Side-chain edits in a minibinder designed against a CYTH domain-containing protein

The target is a CYTH domain-containing protein from the bacterial candidate phyla: MREIEIKAKVSDMSSLLSAIERAGITLSEPIKQHDVVYGQPGAADNAPGSTWLRIRTENDARVIFTLKQQHSGGLDSKEHETEVSDAAELAAIIATLGFTLYSDLTKTRRKAHYGGIEICVDVVDGLGSFIEAEKLAEDDADGTTIAADLWQELIKLGVDKADEVFDGYDVLMNRKLAEEQQVSTED

The starting binder has 63 residues: DKRQLILALGIQATEAQLAEARASGAPPYQVRIIERFLRKLQEAYEENQRRIARERRTGGSSS

Predicted starting complex, target first:
Amino acid sequence: MREIEIKAKVSDMSSLLSAIERAGITLSEPIKQHDVVYGQPGAADNAPGSTWLRIRTENDARVIFTLKQQHSGGLDSKEHETEVSDAAELAAIIATLGFTLYSDLTKTRRKAHYGGIEICVDVVDGLGSFIEAEKLAEDDADGTTIAADLWQELIKLGVDKADEVFDGYDVLMNRKLAEEQQVSTED
Amino acid sequence: DKRQLILALGIQATEAQLAEARASGAPPYQVRIIERFLRKLQEAYEENQRRIARERRTGGSSS
Repeated sequence: MREIEIKAKVSDMSSLLSAIERAGITLSEPIKQHDVVYGQPGAADNAPGSTWLRIRTENDARVIFTLKQQHSGGLDSKEHETEVSDAAELAAIIATLGFTLYSDLTKTRRKAHYGGIEICVDVVDGLGSFIEAEKLAEDDADGTTIAADLWQELIKLGVDKADEVFDGYDVLMNRKLAEEQQVSTED
Repeated sequence: DKRQLILALGIQATEAQLAEARASGAPPYQVRIIERFLRKLQEAYEENQRRIARERRTGGSSS
């Protein structure tokens, strides 16, 4: 099984939340997610076949270890995950294995499930607001068709496809930080 | 103590990553991420050291 997901920026959260409510979709209570991501030394962003490890701590308590394997570029990946009892020990094990720290992000996420689709409304510290839609699919499924179907659902909620984001939050944050550093050094 | 050992090894590995990042001229934001991670591991190590000291005061192998 792999996850097919799409993502868009949200400039007007009130309008989005109202559209979700009008559609009869119930968002969960907010979940705080602290995500630390690791890669192999020199791993390229979004490279097909690349392997990434994530430690996610939810609400400062539940710790989830995720293996993420890029299937194609962008947001198309296979994920395998399990709960762990000790985030600090796991982080130490990952570092000892020689994986390189890639990102450290915190966000607040609200979820909804309907019609076989998961929607996430996210406020990402330092990046802003986003909406994601995702669906689990067979490994041989046509990801392009699934992504198009997901877009039809987001368009019903008033999301503009022109606001599409093609990268994960960790890639977006690292690009933002690199750009801010470039401006700072130029004075 | 097994937890203390793996935390020490993780700190050592992260220190090596930090040294390599500095030597290779990694962007300052990447160096700051590694530095933050190292501090978090050091904090976990120190907290675990305090736990070990508390357990020694209660007579050792109560667990």

The site on the target has three parts. A helical stretch from Ala88 to Thr96 is rich in small side chains, with the acidic Asp86 and Glu89 at one end. A strand from Thr100 to Leu105 presents Leu101, Asp104 and accessible backbone groups, and another helical stretch runs from Asp170 to Gln181.

The binder meets this site with two helices. The first lies along the target's Ala88 to Thr96 stretch, while the second covers the strand and reaches target Asn174, Leu177 and Gln181. All structures and outcomes described here are computed, and none is measured by experiment. Each step edits the best design so far and is compared with it.

In step 1, R3K seems neutral for predicted binding. Binder Arg3, on the first helix, forms salt bridges with target Asp86 and Glu89. Lysine keeps the bridge to Asp86 and still rests against Glu89, though it no longer pairs with that charge. Elsewhere, binder Tyr29 gains contact with target Gln181. A shorter positive side chain appears adequate beside these acids but offers no advantage, so Arg3 stays.

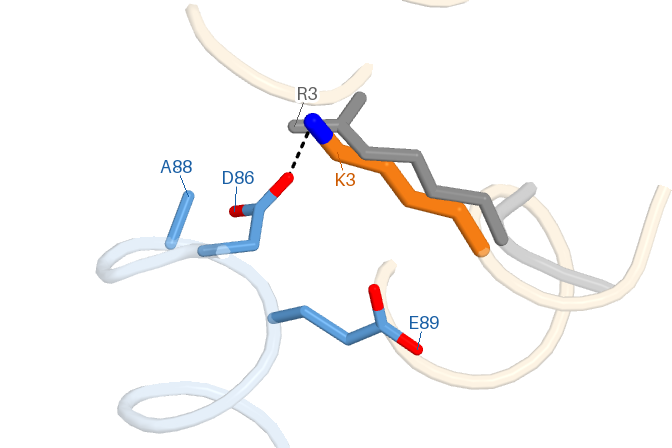
R3K is shown with target Asp86, Ala88 and Glu89, with the old side chain in gray, the new one in orange and the target residues in blue. Each close-up shows one of several predicted models, with close polar atoms joined by dashes; some don't hold up in repeat predictions, and the text doesn't count them.

In step 2, with R3Y+I34L in place, the binder is predicted to bind the target far worse. No reliable bound arrangement emerges, so the new contacts are unknown. Tyrosine removes the charge that pairs with target Asp86 and Glu89, whereas binder Ile34, on the second helix, only grazes target Leu101. The lost charge is a plausible cause, but the two edits are not tested separately. Both are dropped.

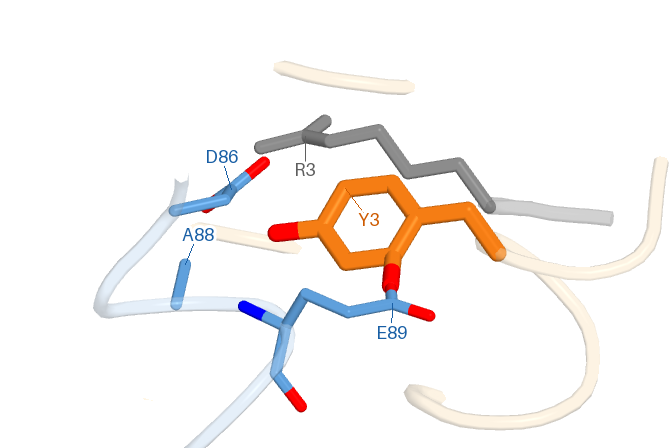
R3Y is shown with target Asp86, Ala88 and Glu89.

Step 3 applies R3K+R57A and yields a binder computed to be about equivalent to the best design so far. Binder Lys3 again pairs with target Asp86 and lies against Glu89. Position 57, far along the binder's second helix, makes no lasting contact with the target as either arginine or alanine, which probably explains why its side chain is dispensable. Neither edit is kept.

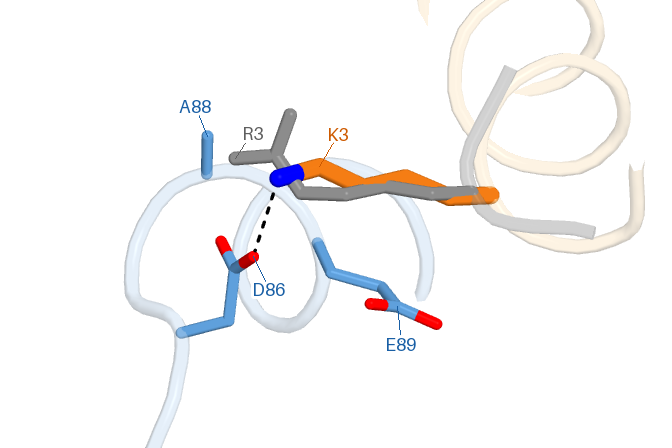
The R3K edit of R3K+R57A is shown with target Asp86, Ala88 and Glu89.

The edit in step 4 is L9A, and the modelled hold on the target is neither tighter nor looser. Binder Leu9, on the first helix, only brushes target Thr96, and alanine does the same. Binder Ile6 loses its packing against target Ala92 and Ile93 without an evident cost. The bulk of Leu9 seems to add little to the interface, and the starting design remains in place.

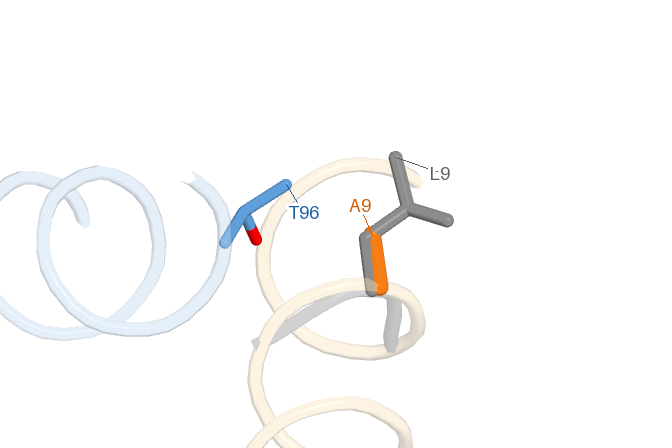
L9A is shown with target Thr96.

Step 5 examines Q17V, and the prediction is sharply reduced binding. Binder Gln17, on the first helix, forms a hydrogen bond to the backbone of target Phe99, in the loop just before the strand. With valine, the binder cannot be placed on the target with confidence. Valine is short, branched and unable to form a side-chain hydrogen bond, which suggests that the reach and polar tip of glutamine matter here. Gln17 is retained.

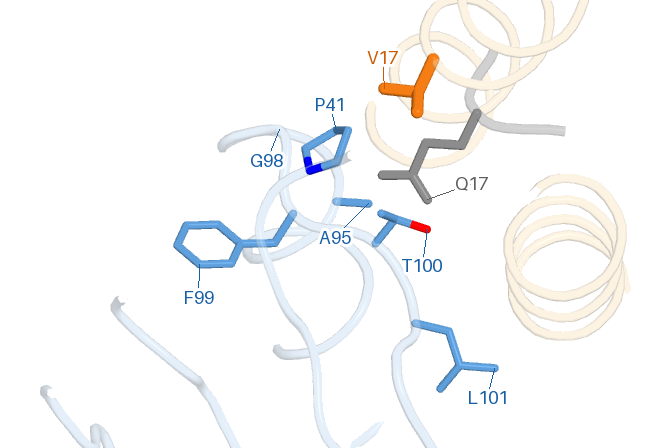
Q17V is shown with target residues including Gly98, Phe99, Thr100 and Leu101.

With T14V+P27S in step 6, affinity for the target is expected to increase. Position 14, on the binder's first helix, only skims target Ala95 before and after. Position 27, in the loop between the helices, trades a faint contact with target Gln181 for one with Asn174. The clearer gains lie elsewhere: binder Ile6 packs against target Thr96, and binder Tyr29 meets target Met173 and forms a hydrogen bond to the backbone of Asp104. Removing the rigid proline may let the second helix settle closer, although neither edit can be credited alone. Both are carried forward.

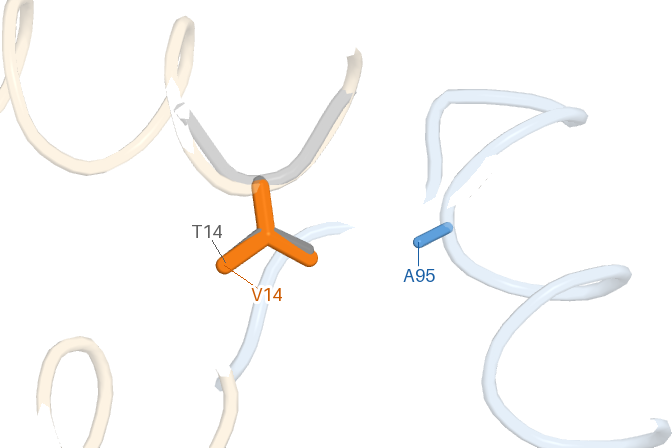
T14V is shown with target Ala95.

In step 7, K40R seems to help predicted binding. Binder Lys40, on the second helix, has no persistent partner on the target, whereas arginine forms a salt bridge with target Asp104. Since the charge is unchanged, the gain probably comes from the longer reach and broad guanidinium group of arginine, which pairs well with a carboxylate. The best design so far now carries T14V+P27S+K40R.

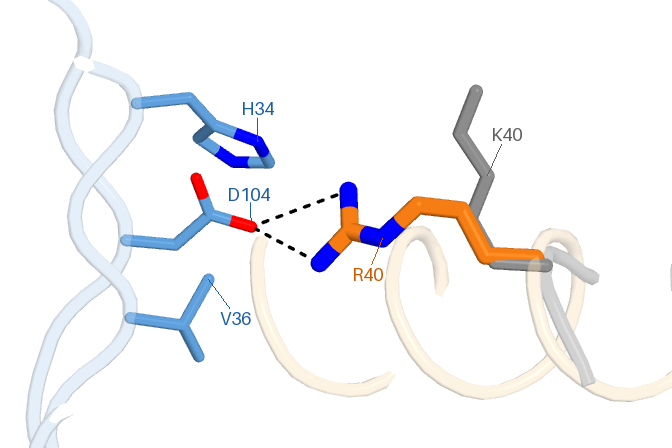
K40R is shown with target His34, Val36 and Asp104.

In step 8, with R3K added to that design, the binder is predicted to bind about the same. As before, lysine keeps the salt bridge to target Asp86 and makes only a packing contact with Glu89. The advantage of arginine over lysine at binder position 40 thus appears to be local, since either serves at position 3. The edit is not adopted.

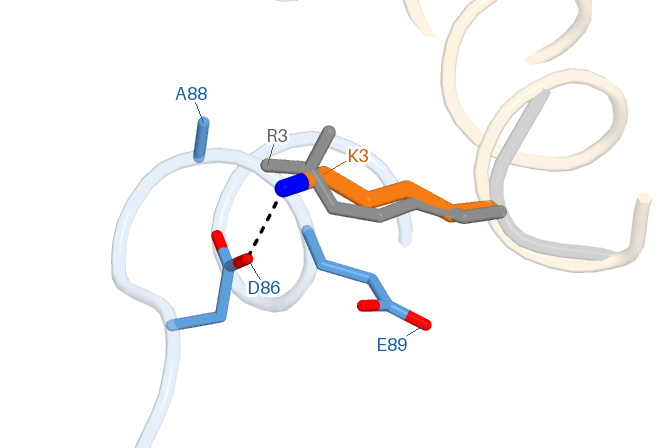
R3K is shown beside target Asp86, Ala88 and Glu89.

Step 9 applies L7I+P28L and yields a binder modelled as comparable to the best design so far. On the binder's first helix, Leu7 rests on target Ala88, while isoleucine makes only glancing contact with Ala92. At the start of the second helix, proline and leucine both lie against target Gln181. Binder Arg3 also gains packing against target Glu89. Both edits preserve nonpolar character, which may be why they are tolerated, but neither is kept.

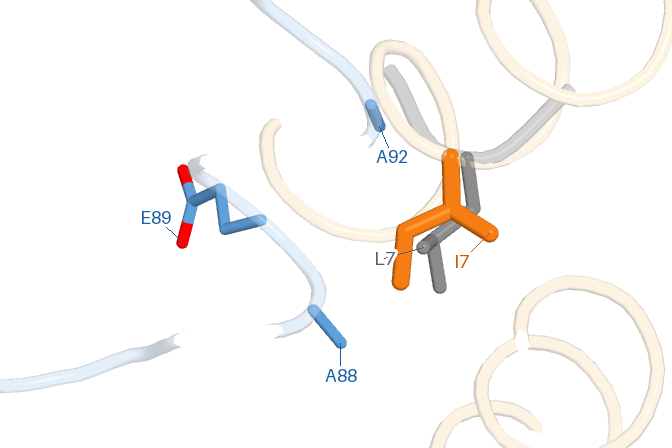
L7I is shown with target Ala88, Glu89 and Ala92.

The edits in step 10 are I33D+F37K, and the predicted hold on the target is far looser. Both positions lie on the binder's second helix. Ile33 covers target Leu101, Ser103 and Asp104, and Phe37 sits among target Tyr38, Ala91, Ala95 and Leu101. The edited binder has no dependable bound structure. Burying charges against this largely nonpolar patch is likely to be costly, and aspartate would also lie near target Asp104, but the share due to each edit is unresolved. Both are rejected.

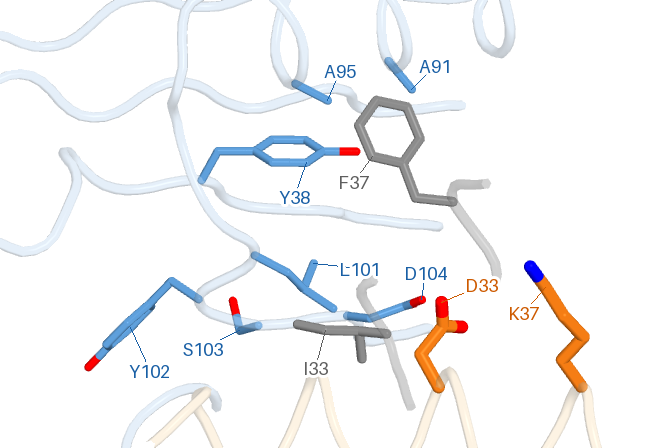
I33D+F37K is shown with target Tyr38, Ala91, Ala95 and Leu101 through Asp104.

Step 11 tests A13L+S27T, and the prediction is much weaker binding. Binder Ala13, on the first helix, fits against target Ala95, whereas leucine meets Thr96 instead. Binder Gly10 loses its backbone hydrogen bond to target Thr96, and binder Phe37 loses contact with Ala95. In the loop, Ser27 by now forms a hydrogen bond to target Asn174, which threonine preserves with added packing. This pattern suggests that leucine crowds two closely fitted helices, though it is not tested alone. Neither edit is kept.

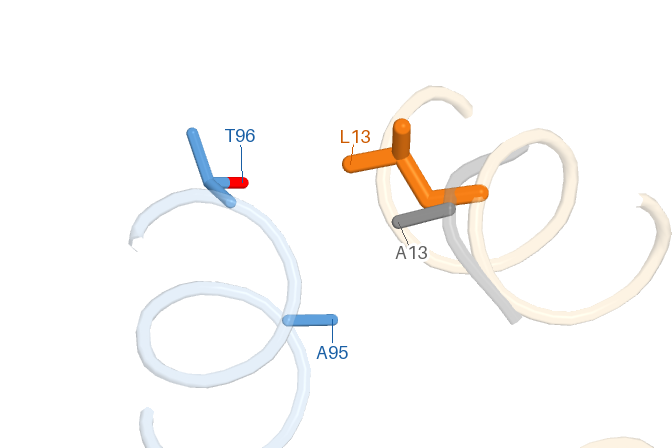
A13L is shown with target Ala95 and Thr96.

With L7K in step 12, affinity is expected to fall steeply. Binder Leu7 covers the methyl group of target Ala88, and the lysine variant gives no trustworthy placement from which to read new contacts. Isoleucine is tolerated here in step 9, so the position appears to need nonpolar character more than an exact shape, even with the acidic target Glu89 close by. Leu7 stays.

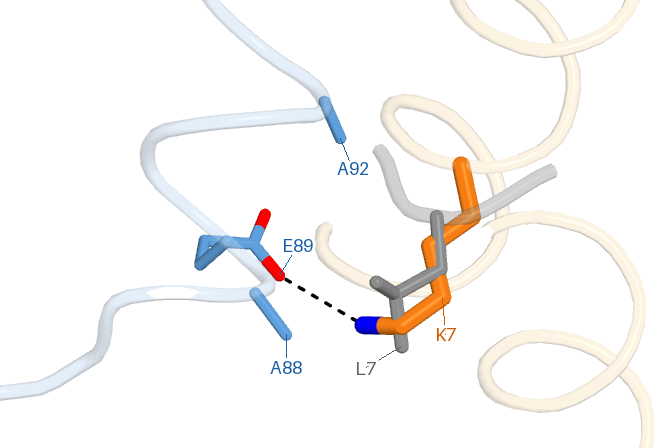
L7K is shown with target Ala88, Glu89 and Ala92.

In step 13, R32W seems to leave predicted binding about where it was. Binder Arg32, on the second helix, makes only marginal contact with target Leu177, and tryptophan finds no consistent partner. The position probably lies at the rim of the interface, where a large aromatic ring has little to bury itself against. The edit is set aside.

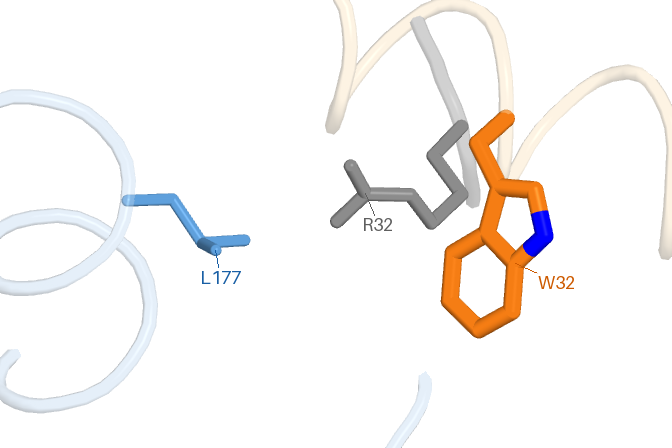
R32W is shown with target Leu177.

In step 14, with Q30K+F37A in place, the binder is predicted to bind the target better. On the binder's second helix, Gln30 forms a hydrogen bond to the backbone of target Tyr102, and lysine bonds to that of Leu101 instead. Alanine at position 37 keeps contact with target Leu101 but gives up Tyr38, Ala91 and Ala95, and binder Gly10 loses its backbone bond to target Thr96. In exchange, binder Tyr29 packs against target Ser103 and binder Ile33 against target Tyr102. Removing the ring may let the helix lie closer to the strand, or the lysine may account for the gain. Both edits are carried forward.

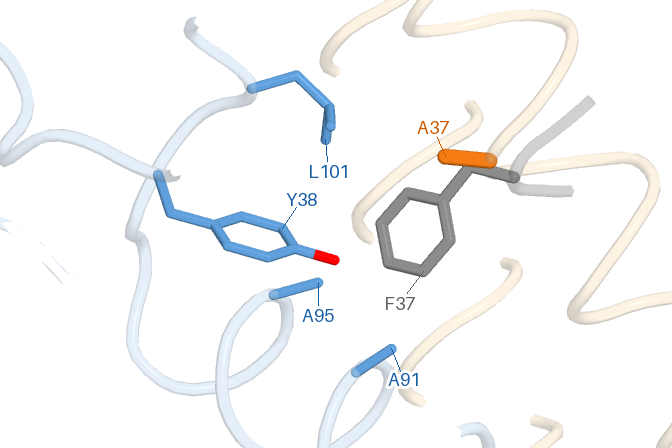
F37A is shown with target Tyr38, Ala91, Ala95 and Leu101.

Step 15 applies I33E and yields a binder computed to be far looser. Binder Ile33 lies along the target strand from Leu101 to Asp104. Glutamate still touches Ser103 and Asp104 and bonds to the Asp104 backbone, but it leaves Leu101 and Tyr102 and brings its negative charge close to target Asp170. Binder Ser27 loses its hydrogen bond to target Asn174, and binder Tyr29 loses contact with Ser103 and Asn174. New contacts from binder Ile6 to target Thr96 and from binder Lys30 to the Tyr102 backbone do not compensate. Charge repulsion and lost nonpolar packing are the likely causes, consistent with the aspartate variant in step 10. Ile33 is retained.

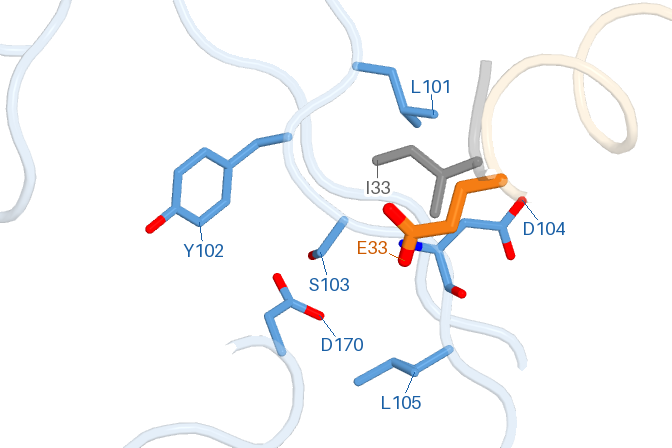
I33E is shown with target Leu101 through Leu105 and Asp170.

The best design overall is that of step 14, which carries T14V+P27S+Q30K+F37A+K40R. It is predicted to bind far better than the starting design, and its interface is modelled with confidence.

Its sequence is: DKRQLILALGIQAVEAQLAEARASGASPYKVRIIERALRRLQEAYEENQRRIARERRTGGSSS

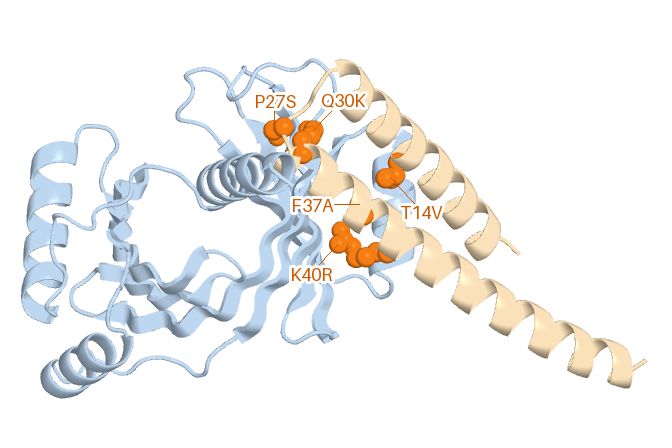
The whole final complex is shown with the target in pale blue, the binder in pale orange and the side chains that differ from the start as orange spheres.

On the binder's first helix, the predictions favor a positive side chain at position 3, beside target Asp86 and Glu89, and nonpolar ones at positions 6 and 7, over target Ala88, Ala92 and Ile93. They also favor glutamine at position 17, which in the final design bonds to the backbone of target Phe99 and Leu101, and probably a small residue at position 13, opposite target Ala95.

In the binder's loop and second helix, the favored design has Ser27 bonded to target Asn174, and Tyr29 spanning the target strand and the helix around Met173. Binder Ile33 supplies nonpolar packing along the strand, and Arg40 reaches target Asp104 where lysine does not. Binder Lys30 and Ala37 are favored as a pair around target Leu101, so position 37 need not be aromatic. The predictions argue against lysine at position 7, valine at position 17 and an acid at position 33. Less certainly, because each is tested only alongside another edit, they also argue against tyrosine at position 3, leucine at position 13 and lysine at position 37.